Nanobody design against an Actinomycetes transcriptional regulator

The target is a transcriptional regulator from Actinomycetes, possibly a single domain of it: MDATRISELLFGRACRLPIALWILGSQKDRFYQSEPPESLAARTAIRQELERLAEVGLVYKETPDHENRVYYVRTTSPLWEVIRVAAEVIEQLDR

The starting nanobody, numbered sequentially along its chain: DVQLQASGGGSVQAGGSLRLSCVASQNLDNMYMMGWYRQVPGSQRERVALIAFDRIRYAGSVEGRFTISRDNAKNSIYLQMNNLKPEDSAVYYCRAFFAGAYWGQGTQVTVSS

A model of the two together, with the target as the first chain:
């Protein structure tokens, strides 16, 4: 059972775990709204999910003064530990 | 969809070294975990080495002898195997985790006494 299926069944959103895992797997703690690849979900779904992740405190949105581009910054929320454990479970279940 | 192509297996004398390579069809920056696994006929596939986010884990039997690494510029994952032993003989598989989990084709490693 992969991350998309687990995300859908456990959280009701197929793209939630894939997007959160992508964010945590990045070596950078900041990224453009456009950076998550479309293989994770449609652009609109990614944008909506990033706003939900911001609402729960996993990221926060920035809009620097001289740009029309939106950034997100990964936080130090303890909820990130839920995402780390999910990765370990995915590795075990997808054997 | 991710395609993984593993290579670098072969025959070597005990005490020798081999370097396995795994080329991914996508940018490694998009993957949250990647690793090497091995299987001896009649047994389950066992984890050898795993890169998970900022952490690396090794099976106890290979720690100190094997090193997993990645080269994002080449979309490649490596397993450097030093001081090889006959019990390291197996089919080795690379694995990557993106939206789904993907296996490479196996590459045979054979270590003779």
């Amino acid at each position: 059972m992969d991350a998309t299926r687990i995300s859908e069944l456990l959280f009701g959103r197929a793209c939630r775990l894939p997007i959160a895992l992508w964010i945590l797997g990045s070596q950078k703690d900041r990224f453009y709204q456009s950076e998550p690849p479309e293989s994770l979900a449609a652009r609109t779904a990614i944008r909506q999910e990033l706003e939900r992740l911001a609402e729960v405190g996993l990221v926060y949105k920035e809009t620097p003064d001289h740009e029309n581009r939106v950034y997100y910054v990964r936080t130090t929320s303890p909820l990130w530990e839920v995402i780390r454990v999910a990765a370990e479970v995915i590795e075990q279940l997808d054997r | 969809d991710v395609q993984l192509q593993a290579s670098g297996g072969g025959s070597v004398q005990a005490g020798g070294s081999l370097r396995l390579s795994c080329v991914a069809s996508q940018n490694l920056d998009n993957m949250y975990m990647m690793g090497w696994y091995r299987q001896v006929p009649g047994s389950q596939r066992e984890r050898v080495a795993l890169i998970a986010f900022d952490r690396i884990r090794y099976a106890g039997s290979v720690e100190g002898r094997f090193t997993i690494s990645r080269d994002n510029a080449k979309n490649s994952i490596y397993l450097q195997m030093n001081n090889l032993k006959p019990e390291d003989s197996a089919v080795y598989y690379c694995r990557a985790f993106f939206a789904g989990a993907y296996w490479g084709q196996g590459t045979q490693v054979t270590v003779s006494s």

All structures and binding effects here are computed rather than measured, and they may be mistaken.

1. The first candidate changes the binder's phenylalanine 53 to leucine in CDR2 and phenylalanine 97 to asparagine in CDR3. It is a poorer predicted binder than the starting design, which stays the baseline. Phe53 lies across the target's Leu21, Leu24, Gly25, Arg84 and Ala87, whereas leucine reaches only Leu24 and Ala87. Phe97 rests against the target's Ile90 and Glu91, while the smaller, polar asparagine finds no lasting partner. Both replacements give up a broad aromatic surface, so either could be responsible.

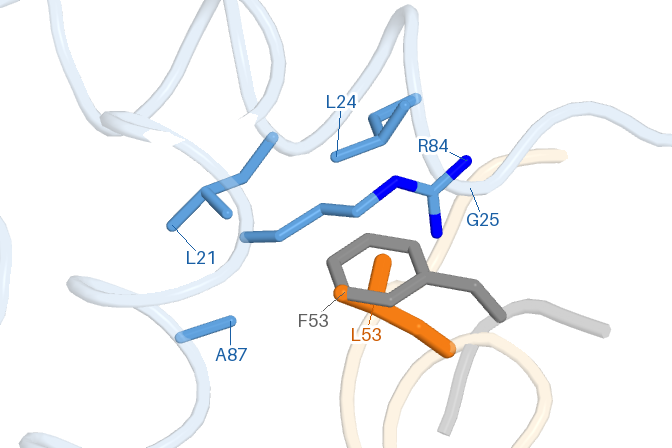
Phenylalanine 53 to leucine beside the target's Leu21, Leu24, Gly25, Arg84 and Ala87, with the old side chain gray, the new one orange and target residues blue. In every panel, a dashed line is a polar contact in that particular model; the text follows the consensus of the predictions, so the two can differ.

2. Changing the binder's phenylalanine 97 to tyrosine gives a better predicted binder, which becomes the baseline. The ring stays against the target's Glu91 but no longer lies on Ile90. Tyrosine keeps the aromatic shape and adds a hydroxyl, which may suit this acidic stretch of target helix. No new hydrogen bond appears, however, so the contacts do not fully explain the gain.

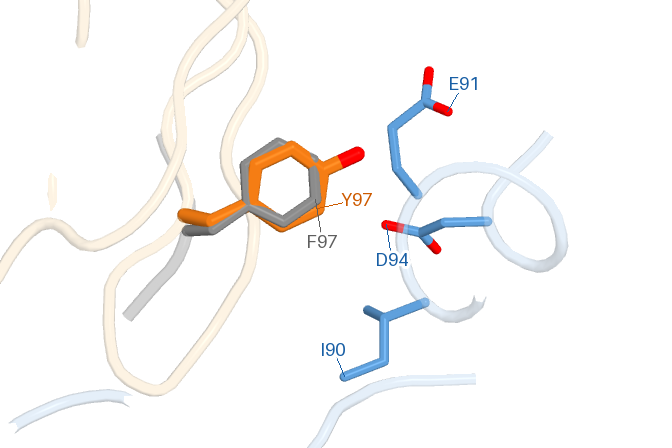
Phenylalanine 97 to tyrosine, with the target's Ile90, Glu91 and Asp94.

3. This candidate takes the binder's asparagine 30 to aspartate in CDR1 and tyrosine 97 to serine. It is a much poorer predicted binder and is set aside. Asp30 keeps the hydrogen bond and packing with the target's Trp22, though it loses Pro37. Ser97 has no stable contact where tyrosine met the target's Glu91. The missing ring seems the likelier cause, since serine is too short to cover the same surface, but the pair does not separate the effects.

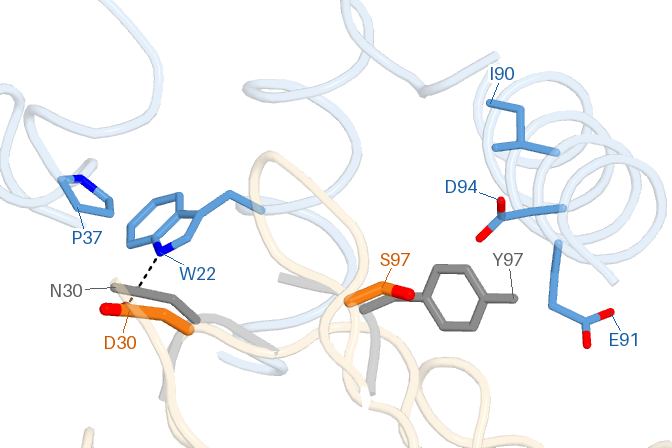
Asparagine 30 to aspartate and tyrosine 97 to serine, with the target's Trp22, Pro37, Ile90, Glu91 and Asp94.

4. Pairing asparagine 30 to aspartate with alanine 52 to leucine, in the binder's CDR2, yields a poorer predicted binder. Here Asp30 loses the hydrogen bond and only grazes the target's Trp22 and Ser26. Leu52 reaches the target's Ala87 and Glu88, where alanine had no regular contact. Meanwhile the binder's Met33 comes off Ala87 and its Tyr97 comes off the target's Glu91. A new contact can thus come at the expense of existing ones. The baseline is unchanged.

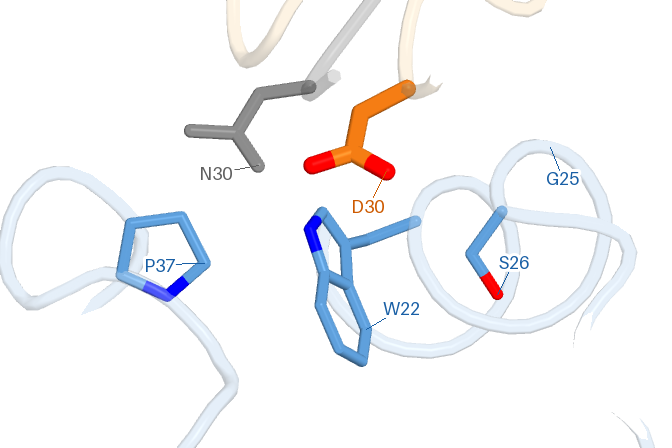
Asparagine 30 to aspartate, with the target's Trp22, Gly25, Ser26 and Pro37.

5. With phenylalanine 53 to leucine as its only replacement, the nanobody is a much poorer predicted binder. Leucine retains the target's Leu24 and Arg84 but lets go of Leu21, Gly25 and Ala87. Both side chains are hydrophobic, so the difference probably lies in size and shape. A flat ring can lie close to a helix where glycine leaves the surface open, and a branched side chain covers that patch less well. Phe53 stays.

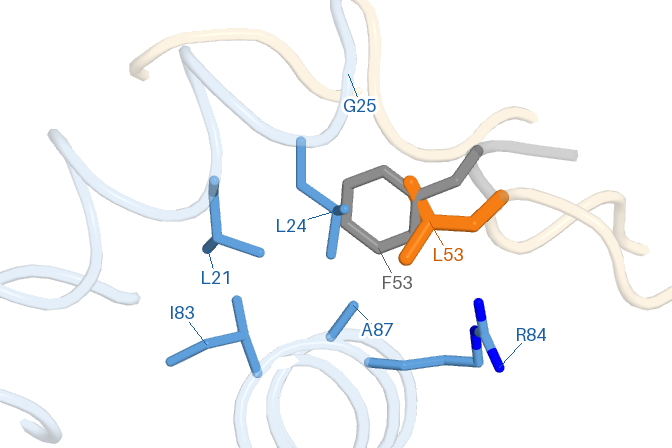
Phenylalanine 53 to leucine, with the target's Leu21, Leu24, Gly25, Ile83, Arg84 and Ala87.

6. The binder's replacements here are arginine 57 to lysine in CDR2 and phenylalanine 98 to aspartate in CDR3. The result is a better predicted binder, and both enter the baseline. Arg57 formed a salt bridge with the target's Glu88, which lysine only brushes in this model. Phe98 had no settled contact, and aspartate just skims the target's Ala3. Nearby, the binder's Ala99 now meets the target's Pro18. Removing an unused hydrophobic ring may let CDR3 sit more favorably, but the contacts explain little, and neither replacement can take the credit alone.

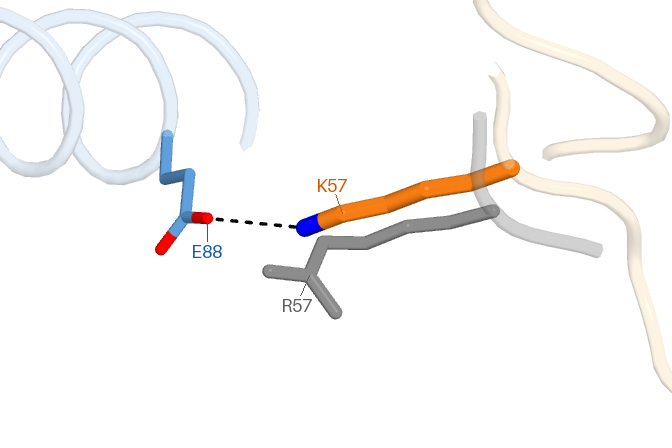
Arginine 57 to lysine, with the target's Glu88.

7. Next, the binder's aspartate 54 goes to tyrosine in CDR2 and tyrosine 97 to asparagine. This is a far poorer predicted binder, and the baseline holds. The candidate cannot be placed reliably on the target, so its contacts are unknown. In the baseline, Asp54 forms a salt bridge with the target's Arg84, and Tyr97 lies against the target's Ile90 and Glu91. Losing a charge pair and an aromatic contact together plausibly removes too much support.

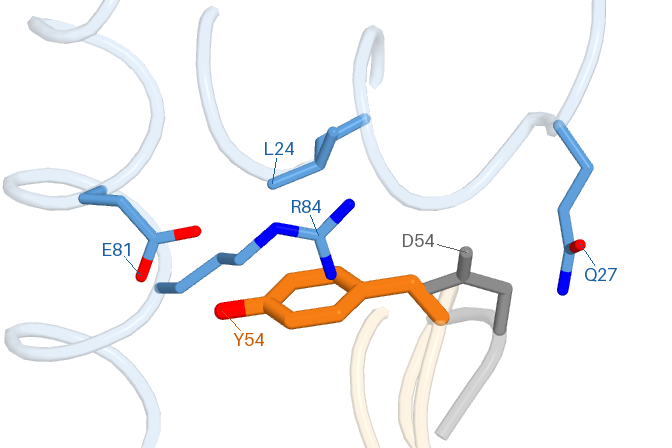
Aspartate 54 to tyrosine, overlaid on the baseline's pose, with the target's Leu24, Gln27, Glu81 and Arg84.

8. Changing leucine 50 to isoleucine in the binder's CDR2 and alanine 99 to glycine in its CDR3 makes a much poorer predicted binder. Ile50 meets the target's Glu91 as leucine did. Gly99 trades alanine's packing against the target's Pro18 for faint contacts with Ala3, Pro18, Leu21, Trp22 and Leu40, and the nanobody shifts on the target. Glycine removes a methyl group and frees the backbone, which could unsettle the loop, although isoleucine's different branching may also matter. Neither is kept.

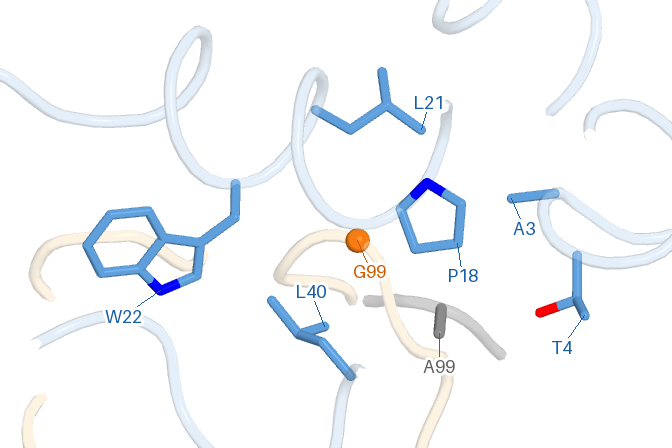
Alanine 99 to glycine, with the target's Ala3, Thr4, Pro18, Leu21, Trp22 and Leu40.

9. A candidate carrying asparagine 30 to phenylalanine and aspartate 98 to glutamate is a much poorer predicted binder, so the baseline stands. The binder's Phe30 still touches the target's Pro37 but loses Trp22, and its ring cannot supply the hydrogen bond that asparagine made. The binder's Glu98 lacks even aspartate's light contact with the target's Ala3, and its Tyr97 slips off the target's Ile90. The loss at Trp22 is a reasonable explanation, though it is not isolated here.

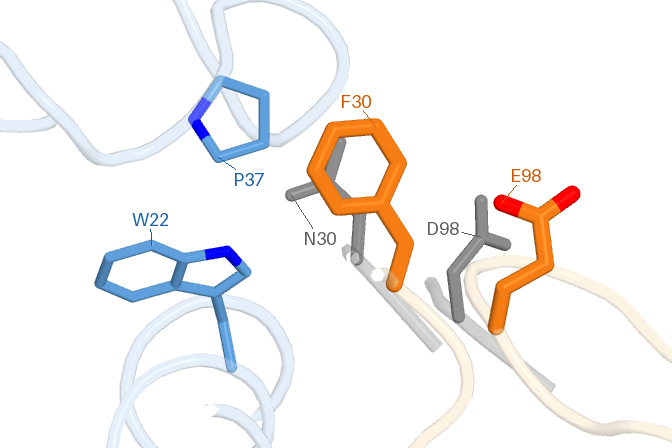
Asparagine 30 to phenylalanine and aspartate 98 to glutamate, with the target's Trp22 and Pro37.

10. On its own, alanine 52 to leucine makes the nanobody a much poorer predicted binder. Leucine adds a contact with the target's Glu88, but the binder's Met33 again leaves the target's Ala87. The binder's Asn30 also loses its hydrogen bond to the target's Trp22 and its contact with Pro37. Although alanine has no lasting partner of its own, its small size probably lets neighboring residues approach the target. Ala52 is retained.

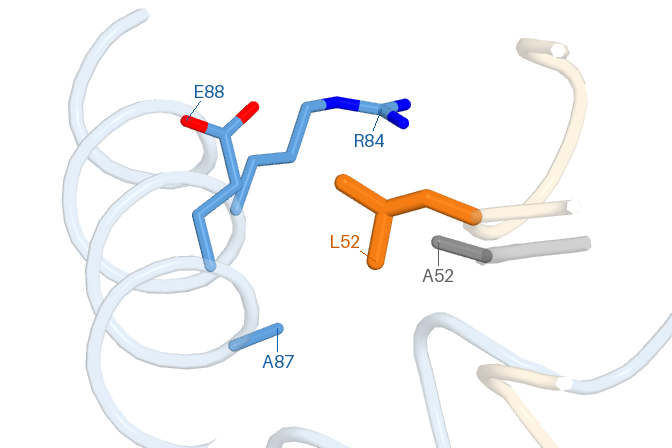
Alanine 52 to leucine, with the target's Arg84, Ala87 and Glu88.

11. Aspartate 54 to tyrosine now accompanies tyrosine 97 to leucine in the nanobody. The candidate is a far poorer predicted binder and is dropped. As with candidate 7, no dependable arrangement of the complex emerges. Tyrosine cannot reproduce the salt bridge to the target's Arg84, and leucine lacks the ring that covered the target's Ile90 and Glu91. A hydrophobic residue at binder position 97 does not rescue the combination, but each replacement's share remains unknown.

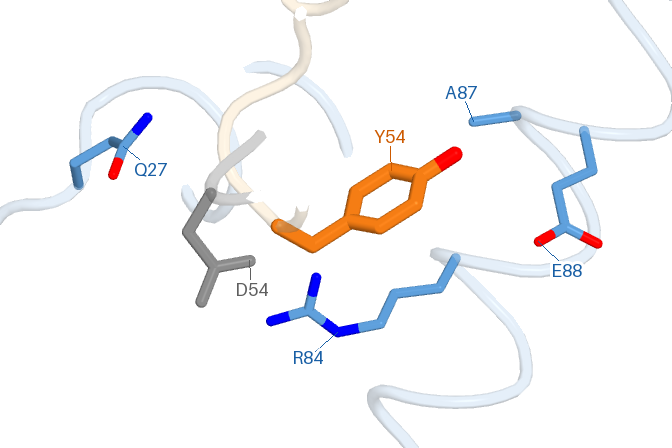
Aspartate 54 to tyrosine, overlaid on the baseline's pose, with the target's Gln27, Arg84, Ala87 and Glu88.

12. Taking the binder's aspartate 29 to glutamate in CDR1 and glycine 100 to serine in CDR3 produces a better predicted binder, the new baseline. Position 29 has no persistent target contact before or after, and position 100 only grazes the target's Asp2 in either form. The visible change is at the target's Asp94, which gains a hydrogen bond from the binder's Tyr97 while its backbone loses one from the binder's Arg95. The benefit may be indirect, through loop shape, and cannot be assigned to either replacement.

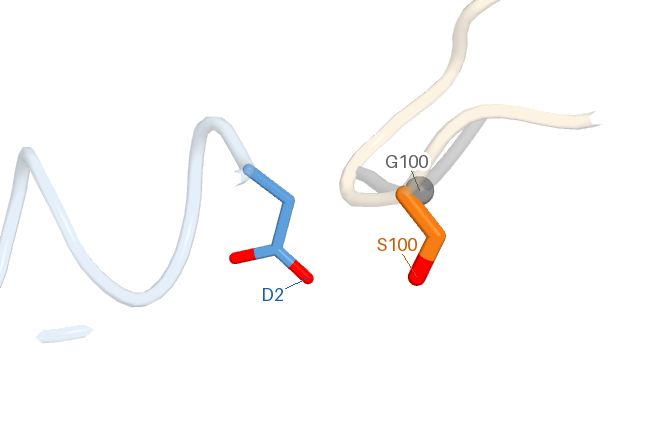
Glycine 100 to serine, with the target's Asp2.

13. This candidate combines methionine 34 to leucine in the binder's CDR1 with alanine 52 to leucine. It is a much poorer predicted binder, and neither is carried forward. Position 34 makes no regular contact either way, while Leu52 again reaches the target's Glu88. The binder's Met33 and Tyr97 lose the target's Ala87 and Glu91, respectively, and the backbone hydrogen bond between binder Ala99 and target Ala3 disappears. Given candidate 10, crowding at position 52 could be enough to explain this.

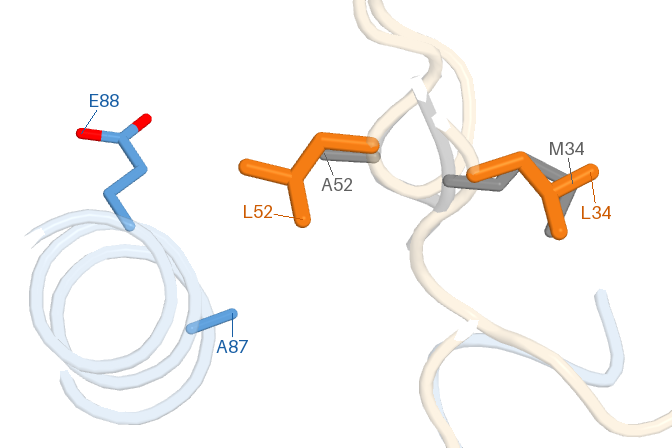
Alanine 52 to leucine and methionine 34 to leucine, with the target's Ala87 and Glu88.

14. Together, asparagine 30 to aspartate and phenylalanine 53 to leucine give a poorer predicted binder, leaving the baseline in place. The binder's Asp30 preserves asparagine's contacts with the target's Trp22 and Pro37. Its Leu53 loses the target's Leu21 and Gly25, along with a backbone hydrogen bond to Gln27. The binder's Arg55 also loses its salt bridge to the target's Glu81. These losses cluster in CDR2, which suggests that position 53 is responsible.

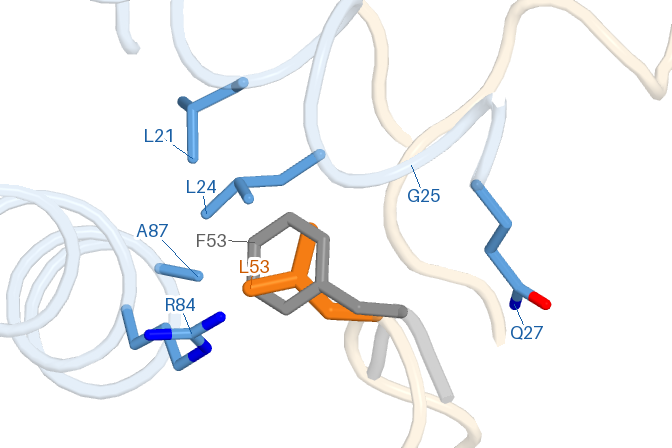
Phenylalanine 53 to leucine, with the target's Leu21, Leu24, Gly25, Gln27, Arg84 and Ala87.

15. With only asparagine 30 to aspartate, the nanobody is about as good a predicted binder as the baseline, which keeps Asn30. Aspartate holds the hydrogen bond to the target's Trp22 and still lies against Trp22 and Pro37. The two side chains are similar in size and both can accept a hydrogen bond, which probably explains the tolerance. This also suggests that the accompanying replacements drove the declines in candidates 3, 4 and 14, although the first two came from an earlier baseline.

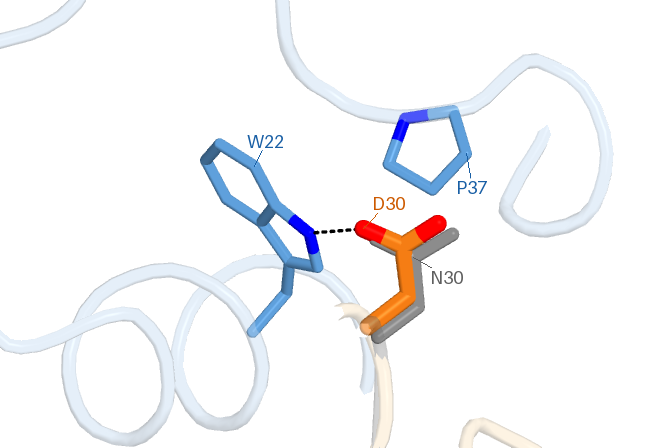
Asparagine 30 to aspartate, with the target's Trp22 and Pro37.

16. Alanine 52 to leucine, made alone in the current baseline, gives a much poorer predicted binder and is not adopted. Leucine gains the target's Glu88, but the binder's Tyr97 loses its hydrogen bond to the target's Asp94. The binder's Met33 separates from the target's Ala87, as it has in every candidate with Leu52. That consistency supports the idea that bulk here disrupts the packing beside it.

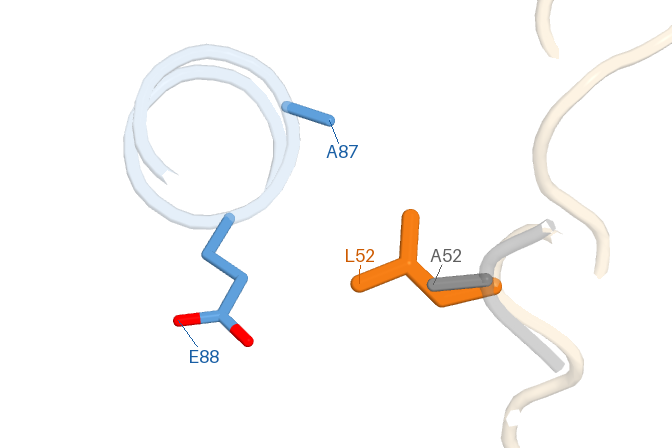
Alanine 52 to leucine, with the target's Ala87 and Glu88.

17. When phenylalanine 53 to leucine is the sole change to the current baseline, the result is a poorer predicted binder. Leucine keeps the target's Leu24, Arg84 and Ala87, and its backbone still bonds to Gln27, but Leu21 and Gly25 are lost. The binder's Arg55 also parts from the target's Glu81 and Arg84. Every Leu53 candidate loses that position's contact with the target's Leu21 and Gly25, so reaching them is probably the ring's particular contribution. Phe53 remains.

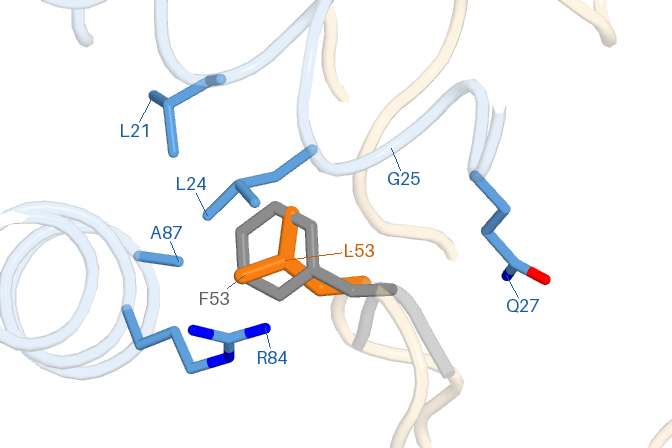
Phenylalanine 53 to leucine, with the target's Leu21, Leu24, Gly25, Gln27, Arg84 and Ala87.

The best design overall is candidate 12: DVQLQASGGGSVQAGGSLRLSCVASQNLENMYMMGWYRQVPGSQRERVALIAFDRIKYAGSVEGRFTISRDNAKNSIYLQMNNLKPEDSAVYYCRAYDASAYWGQGTQVTVSS

It is a much better predicted binder than the start, and its interface is modelled with confidence. It carries aspartate 29 to glutamate, arginine 57 to lysine, phenylalanine 97 to tyrosine, phenylalanine 98 to aspartate and glycine 100 to serine.

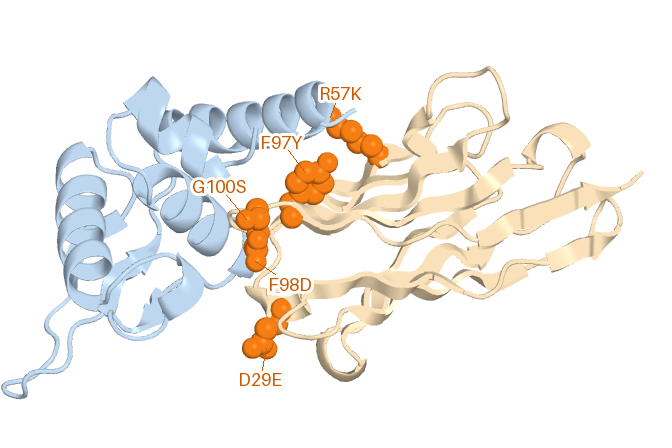
The whole final complex, with the target pale blue, the binder pale orange and the side chains that differ from the start as orange spheres.

Against this target, the predictions favor aromatic residues at binder positions 53 and 97. Phe53 spans the target's Leu21, Leu24, Gly25, Arg84 and Ala87. Tyr97, the only replacement that improves predicted binding on its own, covers the target's Ile90, Glu91 and Asp94 and hydrogen bonds to Asp94 in the final model. The binder's Tyr32, Met33 and Leu50 extend this packing over the target's Leu21, Ala87 and Glu91.

Around that packing, the favored design matches the target's charges. Its Arg55, Lys57, Arg47 and Arg95 form salt bridges with the target's Glu81, Glu88, Glu91 and Asp94, respectively, and its Asp54 pairs with the target's Arg84. The binder's framework residue Tyr37 adds a hydrogen bond to that same Glu91. Binder position 30 suits a small polar side chain, asparagine or aspartate, facing the target's Trp22. The binder's Ala99 rests on the target's Pro18 and bonds through its backbone to Ala3 and Thr4.

The predictions most clearly disfavor leucine at binder positions 52 and 53, where they prefer the small alanine and the flat phenylalanine ring. They also caution against losing the ring at 97, or placing phenylalanine at 30, tyrosine at 54 or glycine at 99, though that evidence comes only from paired replacements.